# Side-chain swaps in a minibinder against an Enhygromyxa salina LprI domain protein

The target was a lysozyme inhibitor LprI N-terminal domain-containing protein from the bacterium Enhygromyxa salina. The sequence used may represent a single domain of it.

Target sequence: MTNRVSLSLALLLTTLTLTACGPSADDEAKMKEKMALETARAELMLNAPDCESLEVSLTEFKATNADKLASLDTWWVALGDGAKDKLIEANKAEWDRQSGAMIKASACSEALKAGL

The site was a largely helical surface, formed mostly by the target's C-terminal portion and mixing hydrophobic, polar and charged side chains. An 89-residue minibinder faced it with its N-terminus, helix 1, helix 5 and a nearby loop.

Starting design: YLSEKEIILFAKIFKSALKYVENGKLSPEEIEEKFGGEVKSPKVKKYLKDVKEILKEPELDKEEFKKKLIEKLKKYAGFSDEHIEALLQ

Predicted complex (target, then binder):
Amino acid sequence: MTNRVSLSLALLLTTLTLTACGPSADDEAKMKEKMALETARAELMLNAPDCESLEVSLTEFKATNADKLASLDTWWVALGDGAKDKLIEANKAEWDRQSGAMIKASACSEALKAGL
Amino acid sequence: YLSEKEIILFAKIFKSALKYVENGKLSPEEIEEKFGGEVKSPKVKKYLKDVKEILKEPELDKEEFKKKLIEKLKKYAGFSDEHIEALLQ
């Protein structure tokens, strides 16, 4: 009797943990790293005086942050869409800024080829 | 939301369509060849299809083409007026 009740409580707690979990604390930390890097990149995109200067700055940014960008991309690609949605909503201001920067930077095709 | 790749593809398809509208460069068939193999997003696929249809409409002037292209861009990508104005410059 006691073991059956304890096993049921353990299953319920495990199930509640799985179903009640949004992104983990580790995911939230990685999202903050992602948003910090993408905000720094967005500032380059928003403030560049022309496409040639943007190409230089994005190339340098990519080279400087290559390992972090690759690591964060691997993590991001592996996330489920539900977790992505929650992380985006929690960081909506940064997400919207980097999206707008990307739209503006799309006019500079060679810079995007070099830096993305 | 849109991924970085989706944002870039929407913007590139729109600008390619504008080149055709403004000066006849990059026909609807060339636009399809340029982007058709890259596009996996359902939203971008729908935009590419509609762009091809718009660019083949008879008797539209340049402003009518641009208006239709912008309307579809807003529908599928949700770009703001500010972002669209930046793309037009």
């Amino acid at each position: 009797m006691t073991n059956r009740v304890s096993l049921s409580l353990a299953l319920l707690l495990t199930t509640l943990t799985l179903t009640a979990c949004g992104p983990s604390a580790d995911d939230e930390a990685k999202m903050k790293e992602k948003m910090a890097l993408e905000t720094a990149r967005a500032e380059l995109m928003l403030n560049a005086p022309d496409c040639e200067s943007l190409e230089v700055s994005l190339t340098e940014f990519k080279a400087t942050n290559a390992d972090k960008l690759a690591s964060l991309d691997t993590w991001w690609v592996a996330l489920g869409d539900g977790a992505k949605d929650k992380l985006i909503e929690a960081n909506k201001a940064e997400w919207d800024r980097q999206s707008g920067a990307m739209i503006k930077a799309s006019a500079c095709s060679e810079a995007l080829k070099a830096g993305l | 939301y849109l991924s970085e790749k989706e944002i870039i593809l929407f913007a590139k398809i729109f600008k390619s369509a504008l080149k055709y509208v403004e000066n006849g460069k990059l026909s609807p068939e060339e636009i399809e060849e340029k982007f058709g193999g890259e596009v996996k997003s359902p939203k971008v696929k729908k935009y590419l299809k509609d762009v091809k249809e718009i660019l083949k409409e008879p008797e539209l002037d340049k402003e009518e083409f641009k208006k239709k292209l912008i309307e579809k861009l807003k529908k599928y990508a949700g770009f703001s007026d500010e972002h669209i104005e930046a793309l037009l410059q």

All structures and binding effects described here were computed, and none was tested by experiment. In each round a script made one or two swaps in the best design so far, against which the variant was then compared.

## Round 1: Y1→G and H83→G

The binder's Y1, in the N-terminal loop, rested against target I88 and W95. Its H83, in helix 5, lay on target G100 and I103. Both became glycine.

The bottom line was much poorer predicted binding, and the starting design stayed. The variant could not be placed on the target with confidence. Removing both rings probably cost packing surface, and glycine can also loosen a helix, but the two effects could not be separated.

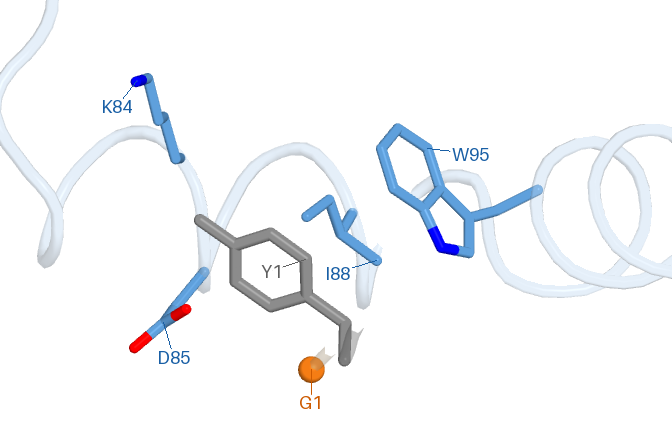
Y1→G, laid onto the earlier design's pose near target D85, I88 and W95, with the old side chain gray, the new one orange and target residues blue. Each close-up shows one of several predicted models, with close polar atoms joined by dashes; some don't hold up in repeat predictions, and the text doesn't count them.

## Round 2: E4→T and I7→T

Two helix 1 residues became threonine. E4 had formed a salt bridge with target R41 and packed against M102, while sitting near the like-charged E38. I7 had nestled against target S99, M102 and I103.

This mutant was classed as strongly affinity-reducing in the prediction and was dropped. No reliable binding mode emerged. Threonine cannot form a salt bridge and is smaller and more polar than isoleucine, so either swap could have been responsible.

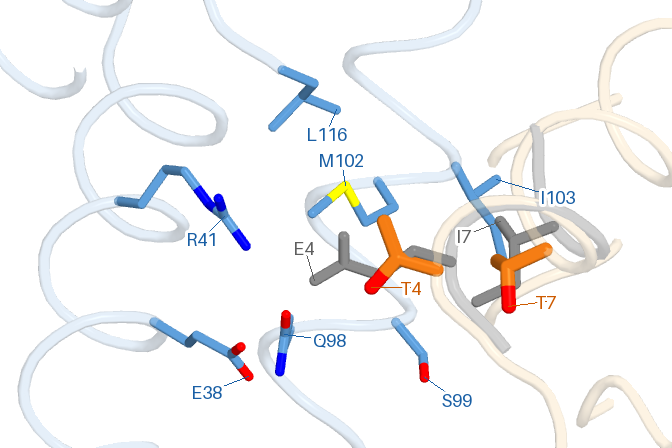
E4→T and I7→T near target E38, R41, S99, M102 and I103.

## Round 3: I7→V and H83→N

The binder's I7 and H83, which both touched target I103, were exchanged for smaller residues.

Predicted binding trailed far behind that of the starting design, which was retained. Again the placement was uncertain. Shortening two side chains around the same hydrophobic residue may have left it poorly covered, although neither swap was tested alone.

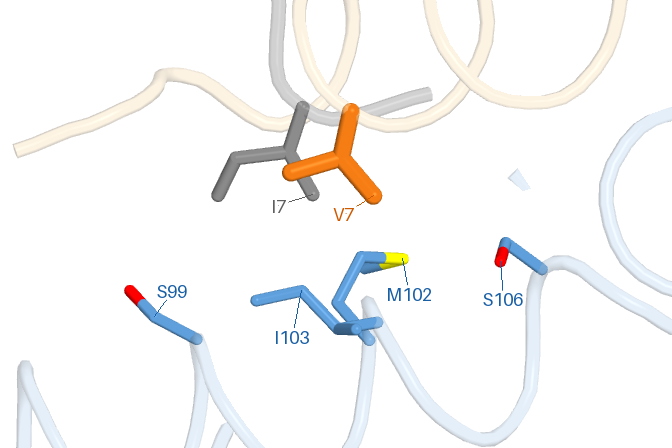
I7→V near target S99, M102 and I103.

## Round 4: K12→N and H83→Q

K12, in binder helix 1, only grazed target S109. It became asparagine, while H83, lying on target G100 and I103, became glutamine.

The bottom line was improved predicted binding, and both swaps were carried forward. N12 lightly brushed target S106 and S109, and Q83 kept the I103 contact but left G100. The binder's unchanged K15 gained a hydrogen bond to the backbone of target S106. That bond may have helped, but neither swap could be credited individually.

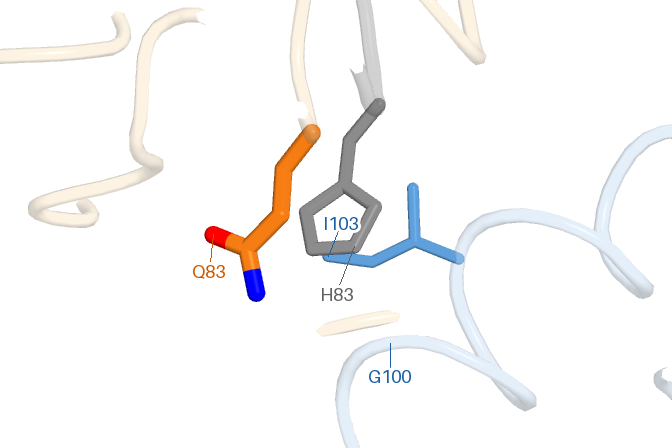
H83→Q beside target G100 and I103.

## Round 5: Y1→K and A11→Y

Binder Y1 now packed against target D85, I88 and W95 and hydrogen-bonded to E89. It became lysine, and A11, a helix 1 residue just within reach of target S106, became tyrosine.

The computed classification was strongly affinity-reducing, so the pair was discarded. The model found no dependable pose. Lysine might have suited the nearby acids, but it lacks tyrosine's flat packing face, and a large ring at position 11 may have crowded the interface.

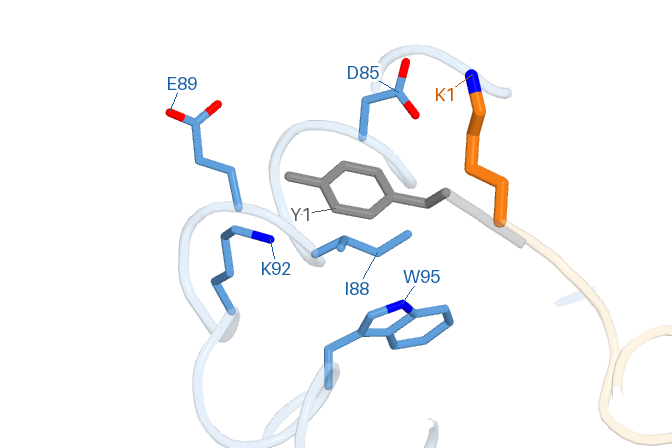
Y1→K near target D85, I88, E89 and W95.

## Round 6: L2→P and K15→R

L2, in the binder's N-terminal loop, made only glancing contact with target W95 and became proline. K15, the helix 1 residue bonded to the target's S106 backbone, became arginine.

Predicted binding far surpassed that of the best design so far, and both swaps were kept. P2 packed against target W95. R15 hydrogen-bonded to target S106 and the I103 backbone, and lay against A107. Binder Y1 added packing with target E89 and K92, as did I8 with S106.

Arginine's guanidinium group can donate hydrogen bonds to several acceptors at once, while proline may have steadied the loop carrying Y1. Either or both could account for the gain.

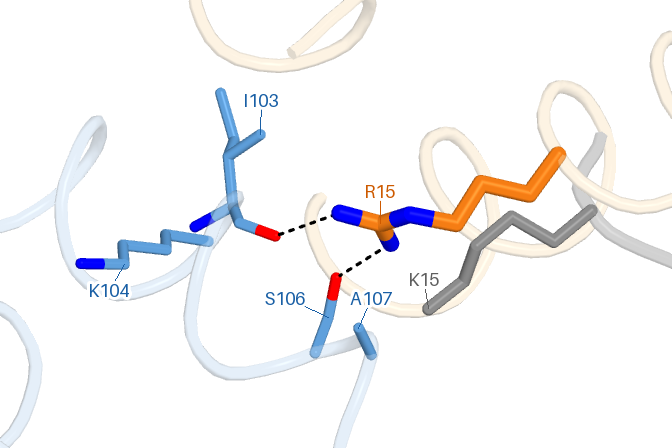
K15→R near target I103, S106 and A107.

## Round 7: I7→F

Binder I7, seated against target S99, M102 and I103, was enlarged to phenylalanine.

The bottom line on I7→F was much poorer predicted binding, and isoleucine stayed. The ring reached target W95 and kept S99 and I103, but left M102. Binder Y1 gained a hydrogen bond to target E89, and A86 gained packing with target G100. The contacts alone did not explain so large a loss; a rigid ring may have fitted this space badly.

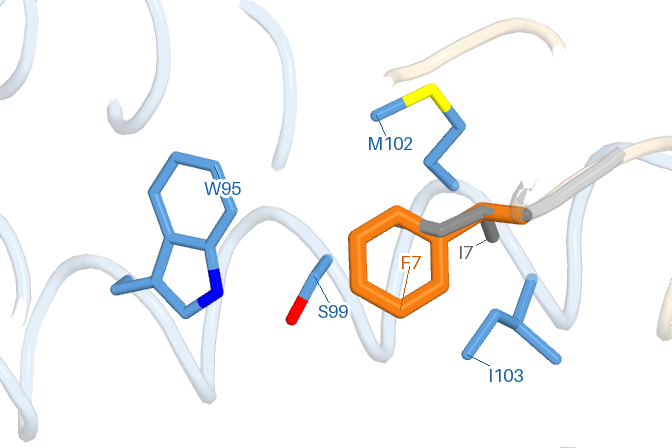
I7→F among target W95, S99, M102 and I103.

## Round 8: I7→F and N12→D

Phenylalanine again replaced I7, this time with aspartate in place of N12, which by now hydrogen-bonded to the target's S106 backbone.

The mutant was classed as strongly affinity-reducing by prediction and was set aside. F7 touched target W95, S99, M102 and I103, but binder Y1 lost its packing with W95. D12 only skimmed target S106, consistent with aspartate lacking asparagine's side-chain hydrogen-bond donor. Since I7→F had fared badly alone, the cost of N12→D remained unclear.

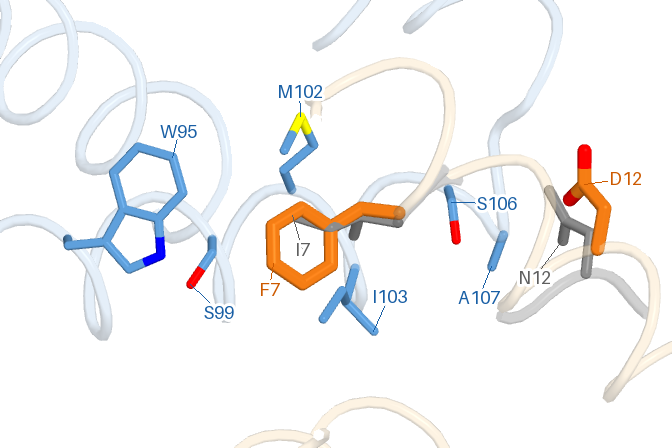
I7→F and N12→D near target W95, S99, M102, I103 and S106.

## Round 9: N12→R

The binder's N12, with its bond to the target's S106 backbone, was replaced by arginine alone.

Modeled binding trailed that of the best design so far, so asparagine remained. R12 scarcely reached target S106, and binder I8 also lost its packing there. Arginine has donors to spare but is much longer, which suggested that a short amide better matched the distance to this backbone.

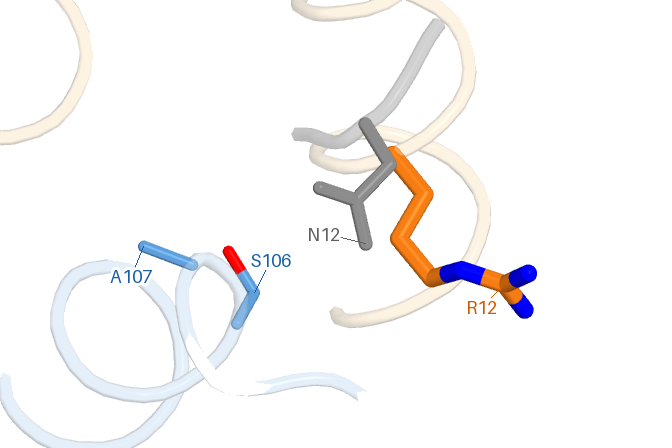
N12→R near target S106 and A107.

## Round 10: I7→L

I7, still against target S99, M102 and I103, became its isomer leucine.

The bottom line was essentially unchanged predicted binding, and the swap was not adopted. L7 kept target S99 and I103 but not M102, while binder A86 gained contact with target G100. Losing M102 was therefore tolerable, and probably not what had hurt phenylalanine. An aliphatic side chain of about this size seemed to matter more.

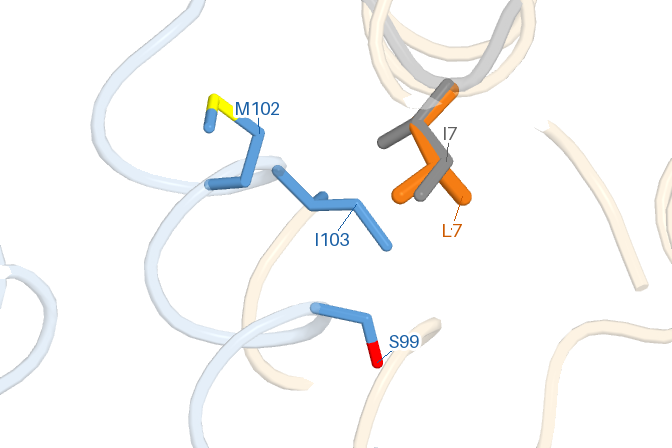
I7→L against target S99, M102 and I103.

## Round 11: Y1→K and R15→K

Binder Y1 lay across target D85, I88, E89, K92 and W95, while R15 bonded to target I103 and S106 and packed against A107. Both became lysine.

The prediction classed this mutant as strongly affinity-reducing, and it went no further. Its position on the target was unresolved. Earlier designs had docked with K15, whereas neither variant with K1 did so convincingly. Suspicion thus fell on losing the tyrosine, though losing arginine may have added to the damage.

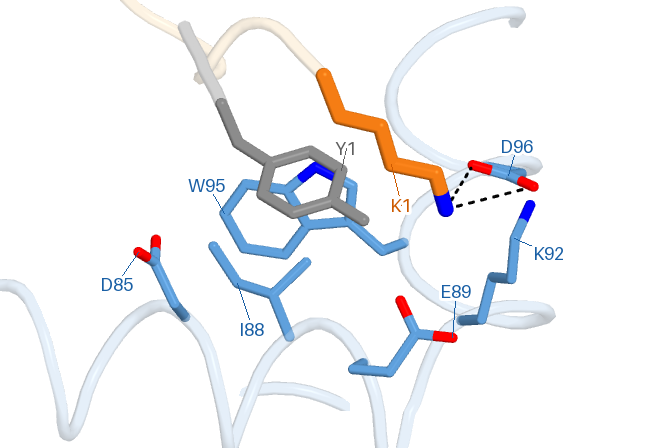
Y1→K near target D85, I88, E89, K92 and W95.

## Round 12: A11→V

Binder A11, which only just met target S106, grew to valine.

Predicted binding fell far behind that of the best design so far, and alanine was kept. V11 packed against target I103, but binder I7 lost target M102, while I8 lost its packing with S106 and N12 its bond to that residue's backbone. The branched side chain probably wedged helix 1 away from the target. A residue with little contact can still matter by leaving room for its neighbors.

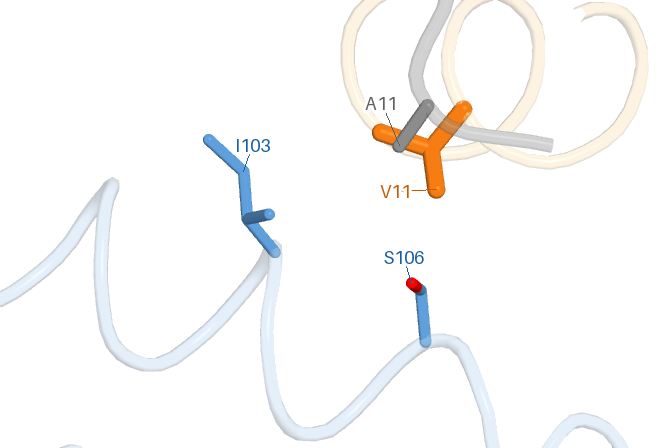
A11→V beside target I103 and S106.

## Round 13: Y1→E

Y1, spanning the target patch from D85 to W95, was changed on its own to glutamate.

The bottom line on Y1→E was poorer predicted binding, so tyrosine stayed. E1 packed against target I88 and W95 and hydrogen-bonded to W95, but gave up D85, E89 and K92. The new bond apparently did not repay the lost ring surface, and the target's nearby acids may have repelled the carboxylate.

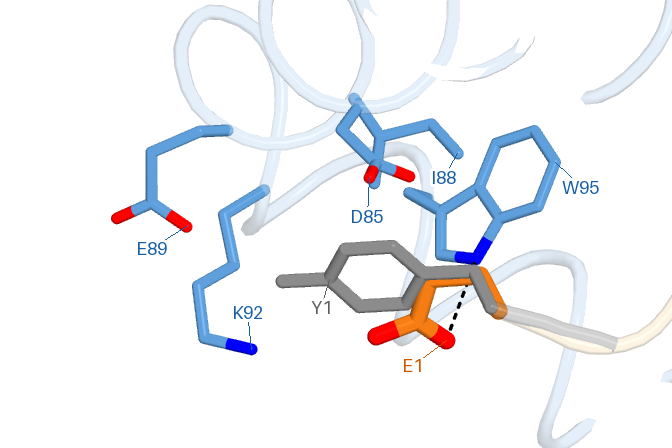
Y1→E near target D85, I88, E89, K92 and W95.

## Round 14: I8→L and R15→V

I8, packed from helix 1 against target M102, S106 and L112, became leucine. R15, with its hydrogen bonds to target I103 and S106, became valine.

The mutant's predicted class was affinity-reducing, and neither swap was retained. L8 preserved isoleucine's contacts, but V15 had no lasting contact with the target. Binder N12 lost its bond to the target's S106 backbone, and Q83 lost one to target S99. The missing arginine was the likelier cause, although it was not isolated.

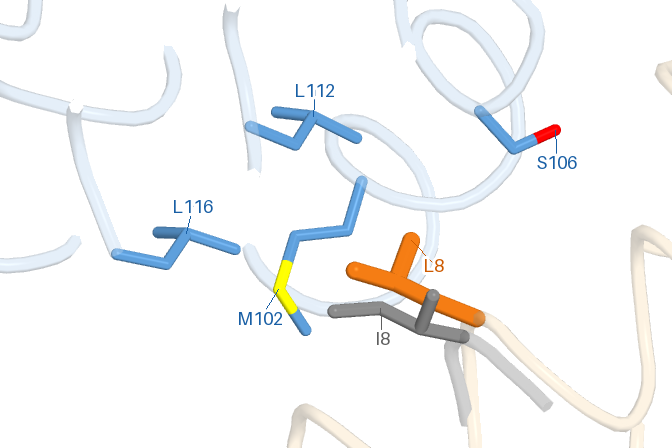
I8→L against target M102, S106 and L112.

## Round 15: L88→Y

The binder's L88, in helix 5, had no persistent contact with the target. It became tyrosine.

Predicted binding surpassed that of the best design so far, and the swap was carried forward. Y88 did not engage the target either, but binder A86 now packed against target I103, and binder Q89 against target K104. The benefit was presumably indirect, perhaps from a shift in how the binder's C-terminal end settled.

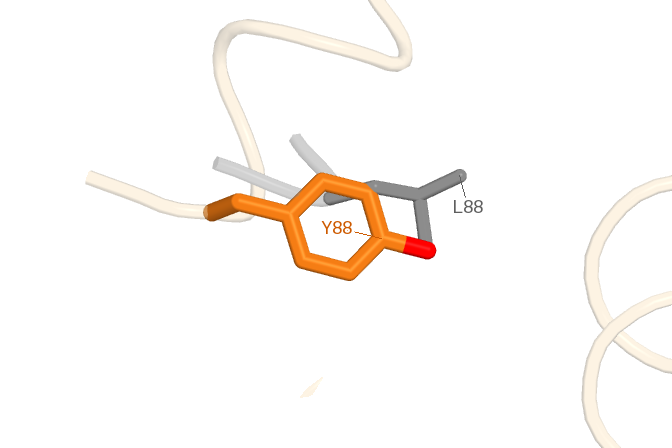
L88→Y, with no target residue close enough to be drawn.

## Round 16: I8→Y and F65→Y

Tyrosine replaced both I8, which lay against target M102, S106 and L112, and F65, a helix 4 residue with no stable target contact.

The bottom line was poorer predicted binding, and both swaps were dropped. Y8 kept target S106 and L112 and added packing and a hydrogen bond with S109, but lost M102. Y65 stayed off the interface. The ring at position 8 may have fitted less snugly, or the hydroxyl at position 65 may have disturbed the binder's own packing.

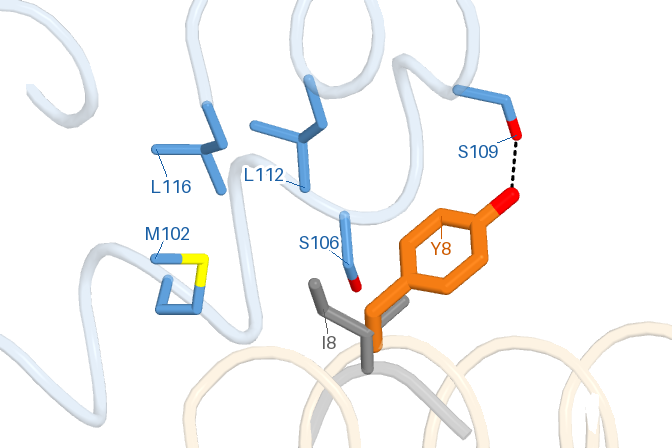
I8→Y near target M102, S106, S109 and L112.

## Round 17: E4→R and F79→Y

Binder E4, paired with target R41, close to E38 and packed against M102, became arginine. F79, a loop residue resting on target I103, became tyrosine.

This mutant was classed as affinity-reducing in the model and was not kept. R4 formed a salt bridge with target E38, packed against W95 and M102, and hydrogen-bonded to Q98 and S99. Y79 still touched target I103, but binder Y1 lost W95. Arginine may have displaced Y1 there, or the hydroxyl at position 79 may have been unwelcome. Extra contacts did not guarantee a better prediction.

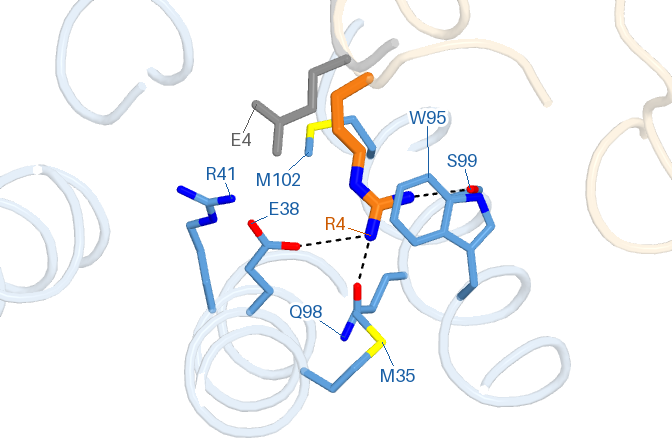
E4→R near target E38, R41, W95, Q98, S99 and M102.

## The resulting design and the target's preferences

The best design overall came from round 15 and carried L2→P, K12→N, K15→R, H83→Q and L88→Y. Its interface was modeled with confidence, and its predicted binding was far better than the starting design's.

Final design: YPSEKEIILFANIFRSALKYVENGKLSPEEIEEKFGGEVKSPKVKKYLKDVKEILKEPELDKEEFKKKLIEKLKKYAGFSDEQIEALYQ

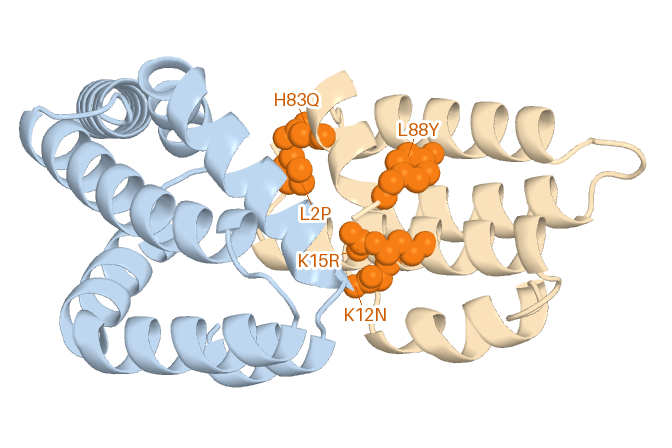
The whole final complex, with the target pale blue, the binder pale orange and the side chains that differ from the start as orange spheres.

The predictions favored a binder that covered target I103 from several sides, using I7, F79, Q83, A86 and L87. Position 7 suited isoleucine or leucine, and position 8 carried an aliphatic side chain against target M102 and L112. At the N-terminus, tyrosine was preferred across the target's I88 and W95 patch, with proline beside it in the best design. E4 supplied a salt bridge to target R41, although it was never varied alone.

Around target S106, the predictions favored well-placed hydrogen-bond donors, namely a short amide at binder position 12 and arginine at 15, with a small alanine at 11. Tyrosine at binder position 88 appeared to help without touching the target. The changes to avoid were a charged residue in place of Y1, an aromatic ring at 7, added bulk at 11 and a long side chain at 12, even where they offered a new contact.